# A nanobody against a Terrabacteria response regulator

The target was a response regulator transcription factor from the Terrabacteria group, possibly just one domain of it.

Target sequence: MKLAAVVADLMMYSRIEAVASAAGAGLVRVDTPAELPPPGELDLVLIDWSARHPDWAKAIRGWLGSNTSARVIMFGQHTDLVAHREARAAGLGPMVARSKLISDLARLID

Starting nanobody: QVQLQESGGGLVQPGGSLRLSCAASGTIDEIFRMGWYRQAPGKERELVASITYSGLTNYAESVEGRFTISRDNVKNTLYLQMNSLKPEDTAMYYCRDMTWNSWGQGTQVTVSS

The two are predicted to dock like this:
Amino acid sequence: MKLAAVVADLMMYSRIEAVASAAGAGLVRVDTPAELPPPGELDLVLIDWSARHPDWAKAIRGWLGSNTSARVIMFGQHTDLVAHREARAAGLGPMVARSKLISDLARLID
Amino acid sequence: QVQLQESGGGLVQPGGSLRLSCAASGTIDEIFRMGWYRQAPGKERELVASITYSGLTNYAESVEGRFTISRDNVKNTLYLQMNSLKPEDTAMYYCRDMTWNSWGQGTQVTVSS
């Protein structure tokens, strides 16, 4: 299992890293989606959508443009209605709550 | 987490068509990406087609132009329309929730003269 986290918040990264390490999964951290390794090298990408820039949607769609099995999960604050709306409008689908991501992460890596 | 159940497989002659369905036990509106995979005997499971919440699709090169993936968020169902079937399309076909990693049990497609 090879993971990438697009996350700048060190506390959030630390929580992701702890779960990935316990599961024996490889993890790389990048600052932006443009820095992601090729889709064929990853199984799961976790994206902190709360840190988004205007060019992130295009970069994520471009990264998904291949026929890849890699999964993408975007997360943020569940009360951030603007973030939810922007993710859907960009064609990226729903954003999940940070607490839900963390509670489910071990199962998602499985 | 939704439960997934495939149907619509069967035996078909080369050049024939089948439509696979994948019924979900709950809403799929919150599932970013869904896909159809297939596994032939002695081979690894491969992604055949995927579709995002907004309807963006991707296909394996071997099926592009012949297969069409679609999703109906009202009926909570994923579909795979398979046209111009070839013997090499023979496999067990699986529906997957690519966000929460749920799999269906599979439906057999056999293309044989």

The site included the target's Asn67–Ala70 and Gly91–Pro94 loops, a strand carrying Arg71, and helix residues such as Leu64, Arg88 and Leu108. Numbering is sequential along each chain, not an antibody scheme. All structures and outcomes were computed, not measured. Each mutant was made from the best design so far, the incumbent, and compared with it. Mutations always refer to the nanobody.

## Ser54 to Ala, Gly55 to Asp, Asn58 to Arg

This CDR2 mutant scored below the starting design. Ser54 had hydrogen-bonded to the target's Gly91 backbone, which alanine's side chain cannot do, while Gly55 and Asn58 had made little contact. No reliable complex emerged, and no single mutation could be blamed.

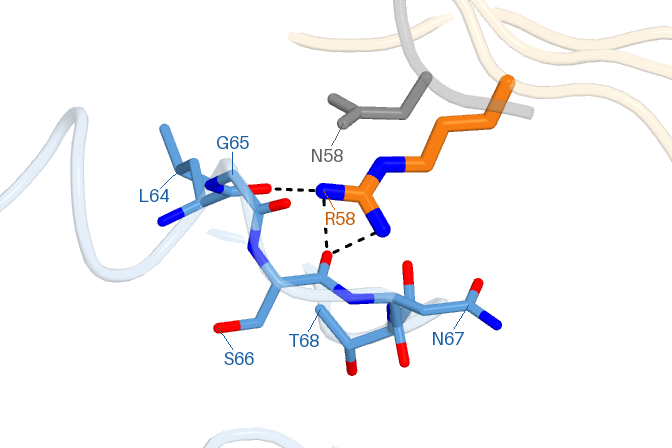
Asn58 to Arg near target Leu64–Thr68, with the old side chain gray, the new one orange and the target blue. The close-ups each come from a single predicted structure, whose polar contacts are dashed; the text goes by what most predictions agree on, which may be fewer bonds.

## Glu30 to Phe, Trp100 to Leu, Asn101 to Asp

Predicted binding was far weaker, and the pose uncertain. In CDR1, Glu30 had formed a salt bridge with target Arg88. In CDR3, Trp100 had rested on target Val96, Lys100 and Leu108, and Asn101 on Arg71. Losing the charge or the broad ring may have hurt, but neither was tested alone here.

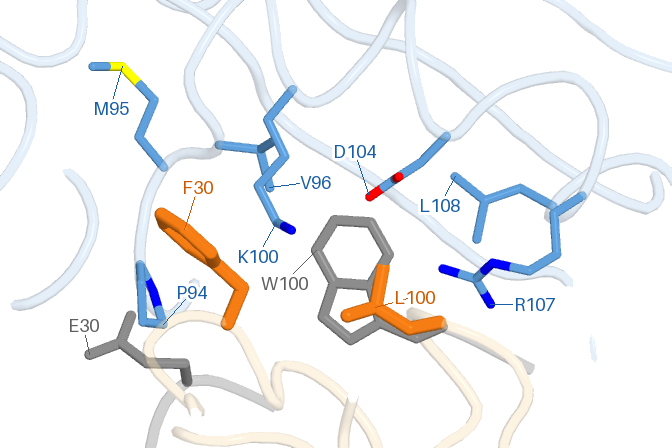
Trp100 to Leu and Glu30 to Phe, with target Pro94, Val96, Lys100 and Leu108.

## Asp29 to Glu

The mutant scored level with the incumbent and was not kept. This CDR1 aspartate had only grazed target Arg88 and Pro94, and the longer acid merely brushed Pro94.

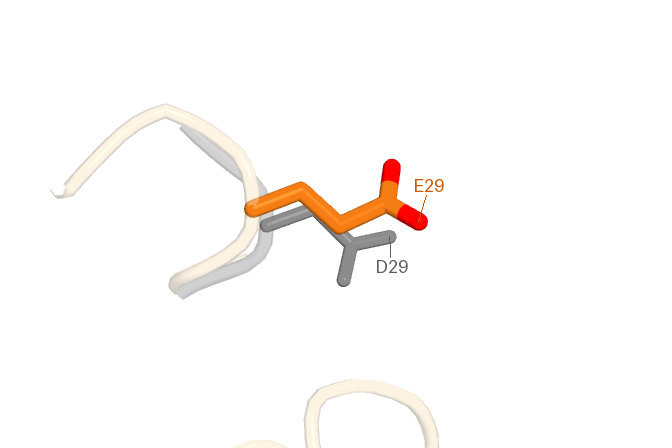
Asp29 to Glu, with no target residue near enough to draw.

## Asn101 to Asp

On its own, this mutation strengthened predicted binding and gave a new incumbent. Aspartate kept asparagine's packing against target Arg71 and added a salt bridge, the likely source of the gain. The nanobody's Phe32 also reached target Met74, and its Arg33 and Leu56 reached Leu64.

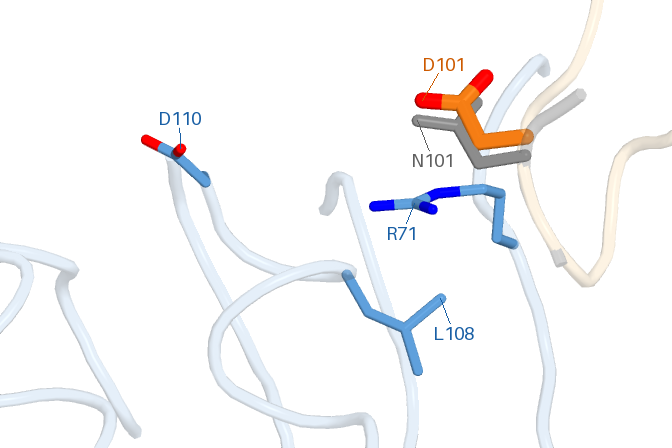
Asn101 to Asp, with target Arg71, Leu108 and Asp110.

## Ile31 to Leu, Tyr53 to Asn, Ser54 to Gly

This mutant scored above the incumbent and replaced it. Position 31 still only skimmed target Pro94. Asn53 gave up most of tyrosine's packing on target Arg88, Gly93 and Pro94, and Gly54 lost serine's hydrogen bond to Gly91. These thinner contacts did not explain the gain, which belonged to the mutations as a set.

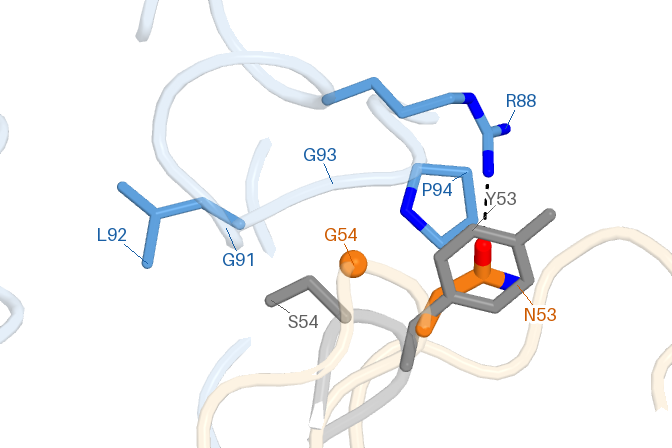
Tyr53 to Asn and Ser54 to Gly, with target Arg88 and Gly91–Pro94.

## Gly54 to Lys, Leu56 to Gly, Asp101 to Asn

Predicted binding became much weaker. Lys54 made only glancing contacts, and Gly56 lost leucine's packing on target Leu64, as did the nanobody's Phe32 and Arg33. Asn101 hydrogen-bonded to the target's Asp110 backbone but offered Arg71 no opposite charge. Any of these changes could have contributed.

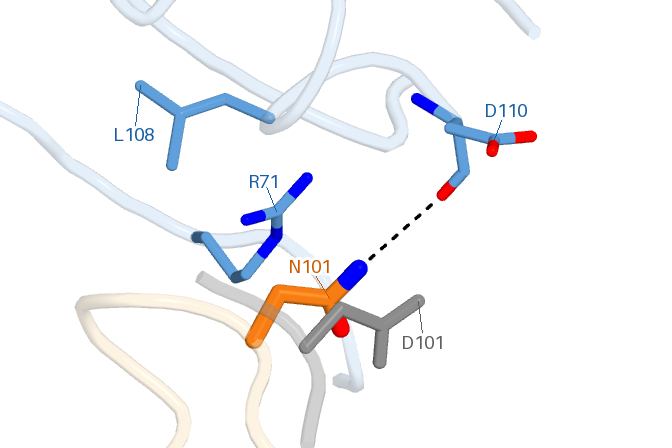
Asp101 to Asn, with target Arg71, Leu108 and Asp110.

## Glu30 to Ile

The mutant scored below the incumbent. Glu30 by then barely reached target Pro94, whereas isoleucine packed against Pro94 and Val96, and neighboring Asp29 paired with target Lys100. However, the nanobody's Phe32 lost target Leu64 and its Leu47 lost Thr68, suggesting that local packing came at a cost elsewhere.

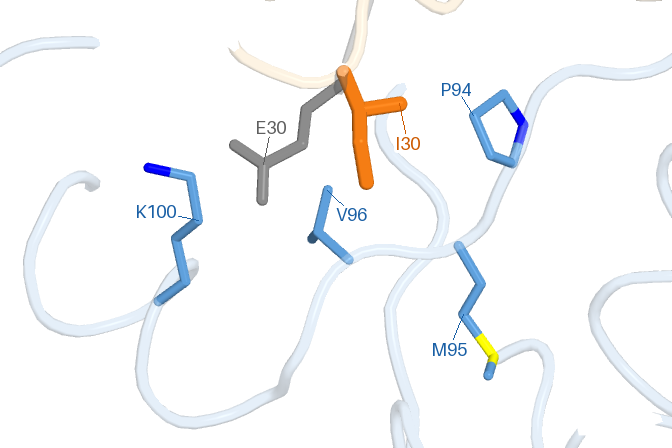
Glu30 to Ile, with target Pro94–Val96 and Lys100.

## Ser50 to Asn

Predicted binding was far weaker. The CDR2 serine had lightly touched target Asn67, and asparagine gained a hydrogen bond to the Thr68 backbone. But framework Tyr37 lost its hydrogen bond to target Ser69, and framework Leu47 its packing on Asn67 and Thr68. The larger side chain probably crowded this loop.

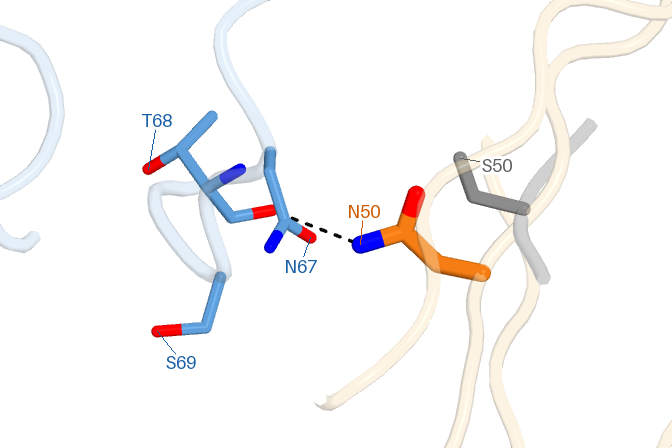
Ser50 to Asn, with target Asn67–Ser69.

## Asn58 to Gly

Predicted binding was essentially unchanged, so the incumbent stayed. Asn58 had hydrogen-bonded to the target's Leu64 backbone and leaned on Asn67. Glycine kept only a faint touch, so those contacts seemed dispensable.

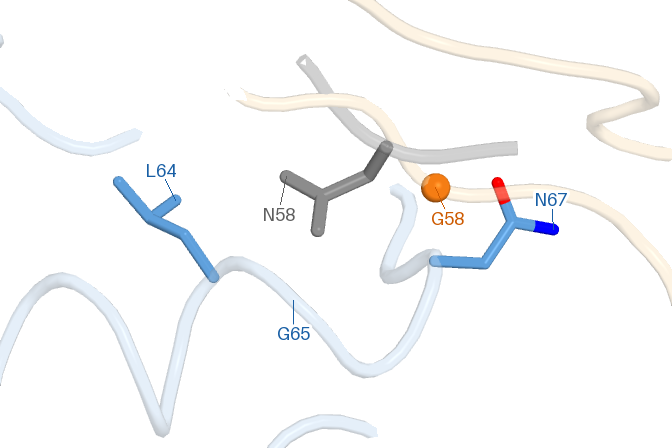
Asn58 to Gly, with target Leu64, Gly65 and Asn67.

## Arg96 to Pro

This CDR3 mutant scored far below the incumbent and had no dependable pose. The nanobody's Arg96 had sat close to the like-charged target Arg71. Proline removed that charge, but it also restricts the backbone and lacks an amide hydrogen, so it may have distorted the base of CDR3.

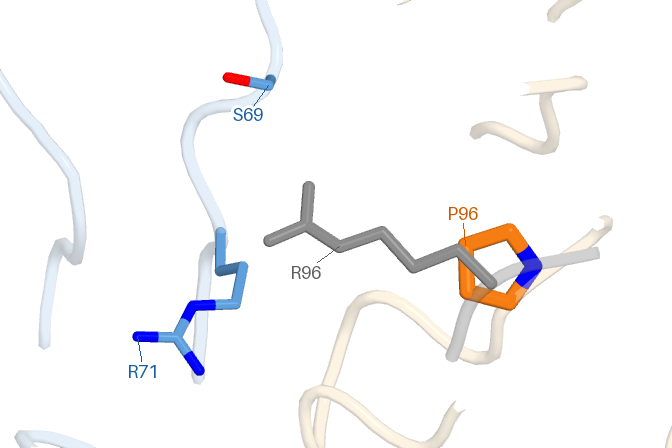
Arg96 to Pro, with target Ser69 and Arg71.

## Ser50 to Arg, Asn58 to Ile, Asp101 to Ser

Predicted binding was much weaker, with no convincing complex. Ser50 and Asn58 had lain by target Asn67, and Asp101 against Arg71. Added bulk at 50 and lost charge at 101 fitted earlier results, though their effects could not be separated.

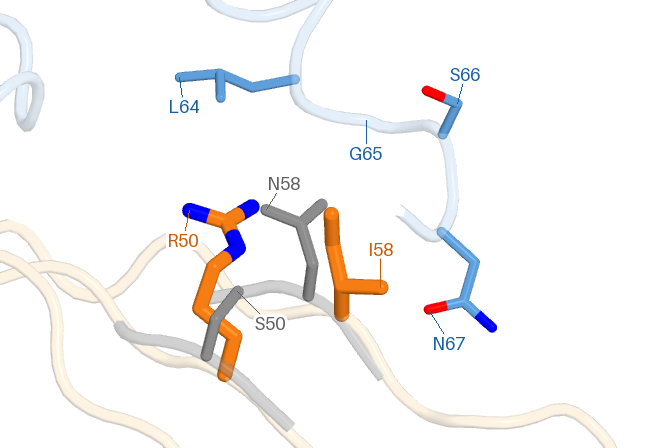
Asn58 to Ile and Ser50 to Arg, with target Leu64–Asn67.

## Glu30 to Asp

Predicted binding was far stronger, and this mutant became the incumbent. Like glutamate, Asp30 hardly touched target Pro94. Neighboring Asp29, however, gained a salt bridge and a backbone hydrogen bond with target Arg88, and the nanobody's Thr52 settled onto Leu92. The shorter acid probably acted indirectly, by changing how CDR1 sat.

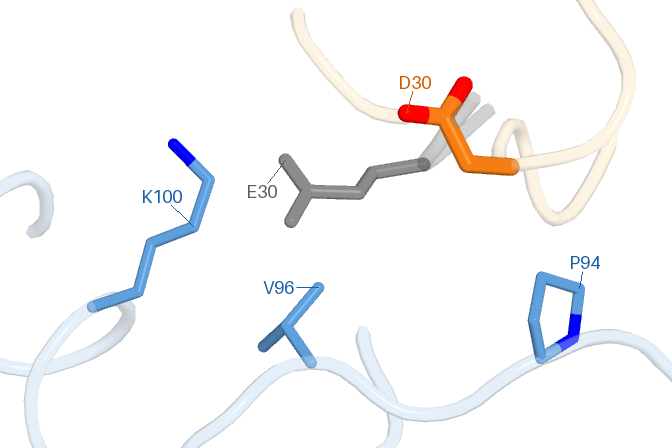
Glu30 to Asp, with target Pro94, Val96 and Lys100.

## Gly54 to Pro

The mutant scored far below the incumbent. Gly54 had by then formed a backbone-to-backbone hydrogen bond with target Leu92, whereas proline simply rested on Gly91. The nanobody's Asp29 also lost target Arg88, and its Phe32 lost Val72. The rigid ring probably disturbed the fit of CDR2.

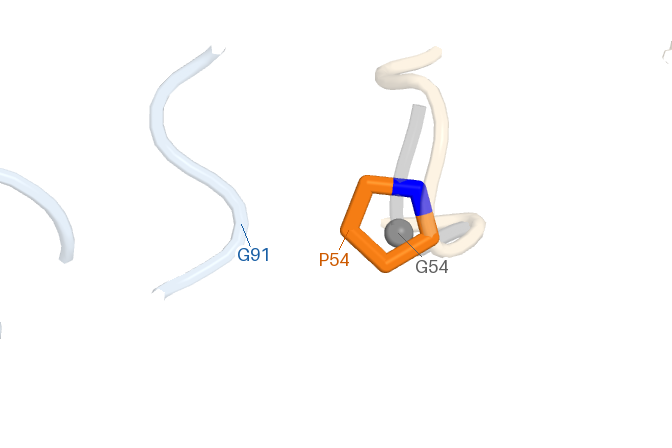
Gly54 to Pro near target Gly91, with the old nanobody laid onto the new pose.

## Asp101 to Met

Predicted binding was far weaker, and no trustworthy pose was found. Aspartate had lain against target Arg71, and a longer, uncharged side chain presumably suited that positive spot poorly.

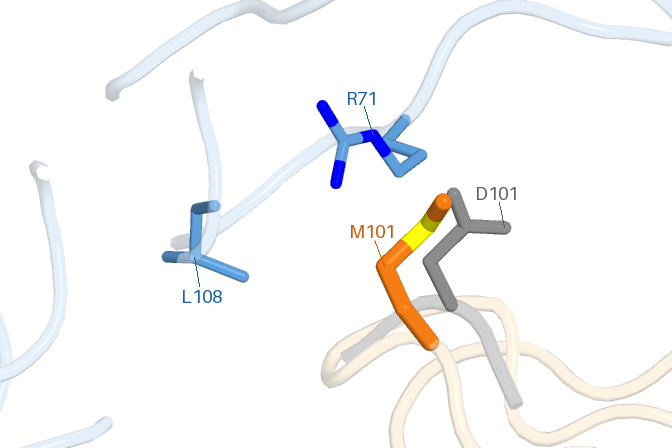
Asp101 to Met, with target Arg71 and Leu108.

## Thr52 to Tyr

This CDR2 mutant scored well below the incumbent, by a large margin and without a settled pose. Thr52 had hydrogen-bonded to the target's Gly91 backbone and packed against Leu92. Tyrosine was probably too large to place its hydroxyl there.

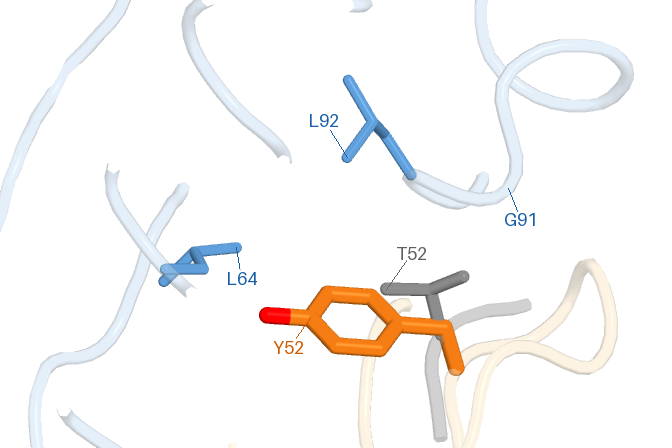
Thr52 to Tyr, with target Leu64, Gly91 and Leu92.

## Gly54 to Ser

Restoring the original serine made predicted binding much weaker. The backbone bond to target Leu92 vanished, and serine only grazed Gly91. As with proline, the nanobody's Asp29 lost target Arg88 and its Phe32 lost Val72. The incumbent's pose apparently needed glycine's small size or flexibility.

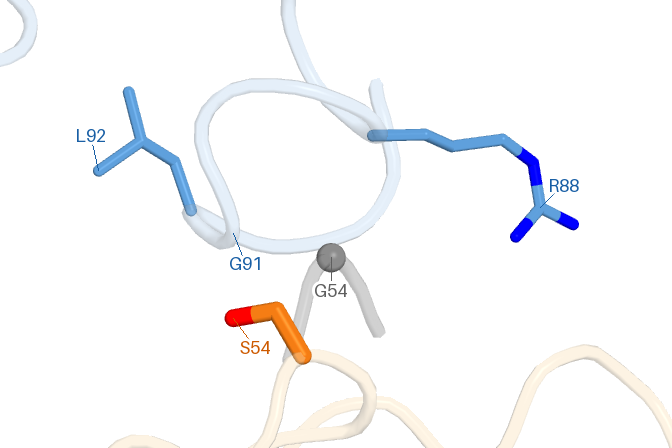
Gly54 to Ser, with target Arg88, Gly91 and Leu92.

## Thr52 to Ile

The mutant scored far below the incumbent. Isoleucine is branched like threonine but has no hydroxyl, and it packed on target Arg61 instead of engaging Gly91 and Leu92. The nanobody's Leu47 and Gly54 lost their backbone hydrogen bonds, and Leu56 left target Leu64. Together with tyrosine, this suggested a need for a small hydrogen-bonding side chain.

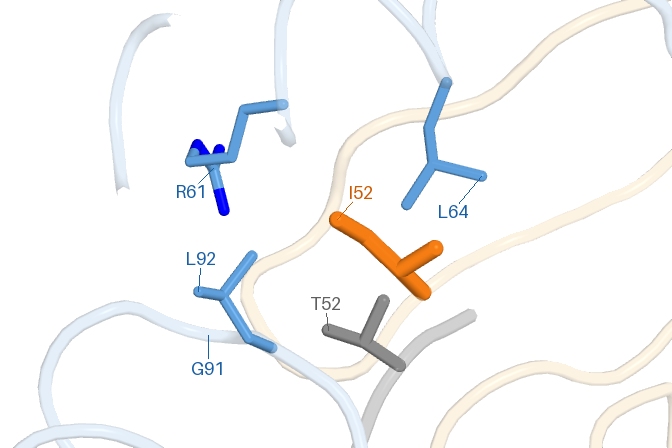
Thr52 to Ile, with target Arg61, Leu64, Gly91 and Leu92.

## The best design

The best design carried Glu30 to Asp, Ile31 to Leu, Tyr53 to Asn, Ser54 to Gly and Asn101 to Asp. It scored far above the start, with a confidently predicted interface.

Final nanobody: QVQLQESGGGLVQPGGSLRLSCAASGTIDDLFRMGWYRQAPGKERELVASITNGGLTNYAESVEGRFTISRDNVKNTLYLQMNSLKPEDTAMYYCRDMTWDSWGQGTQVTVSS

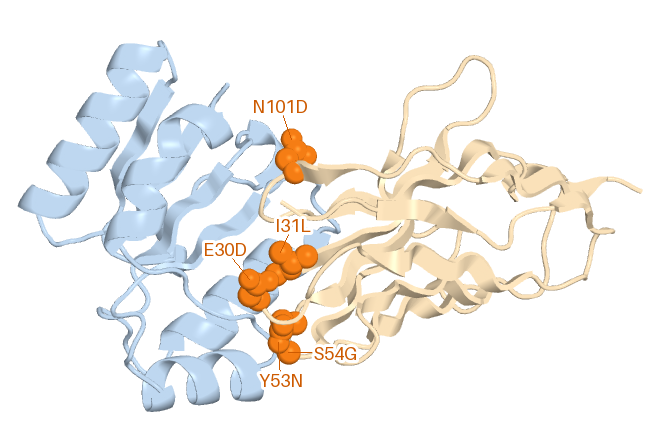
The final complex, with the target pale blue, the nanobody pale orange and the mutated side chains as orange spheres.

## What this target wants from a binder

The predictions favored acids facing the target's arginines: Asp29 at Arg88, apparently helped by Asp30, and Asp101 at Arg71, although the final model showed the latter as packing rather than a salt bridge. Against the target's Gly91–Leu92 backbone, they favored a small hydrogen-bonding Thr52 and a glycine at 54.

Hydrophobic packing came from the nanobody's Phe32 on target Val72, Met74 and Leu92, its Leu56 on Leu64, and its Trp100 on Ile73, Val96 and Leu108. Its Arg33, Tyr37 and Leu47 hydrogen-bonded to the target's Asn67–Ala70 loop. None of these was mutated alone, so their importance was inferred mainly from contacts.

Position 58 tolerated glycine. The predictions disfavored larger side chains at 50 and 52, replacing Gly54, a hydrophobic residue at 30, proline at 96 and losing the charge at 101.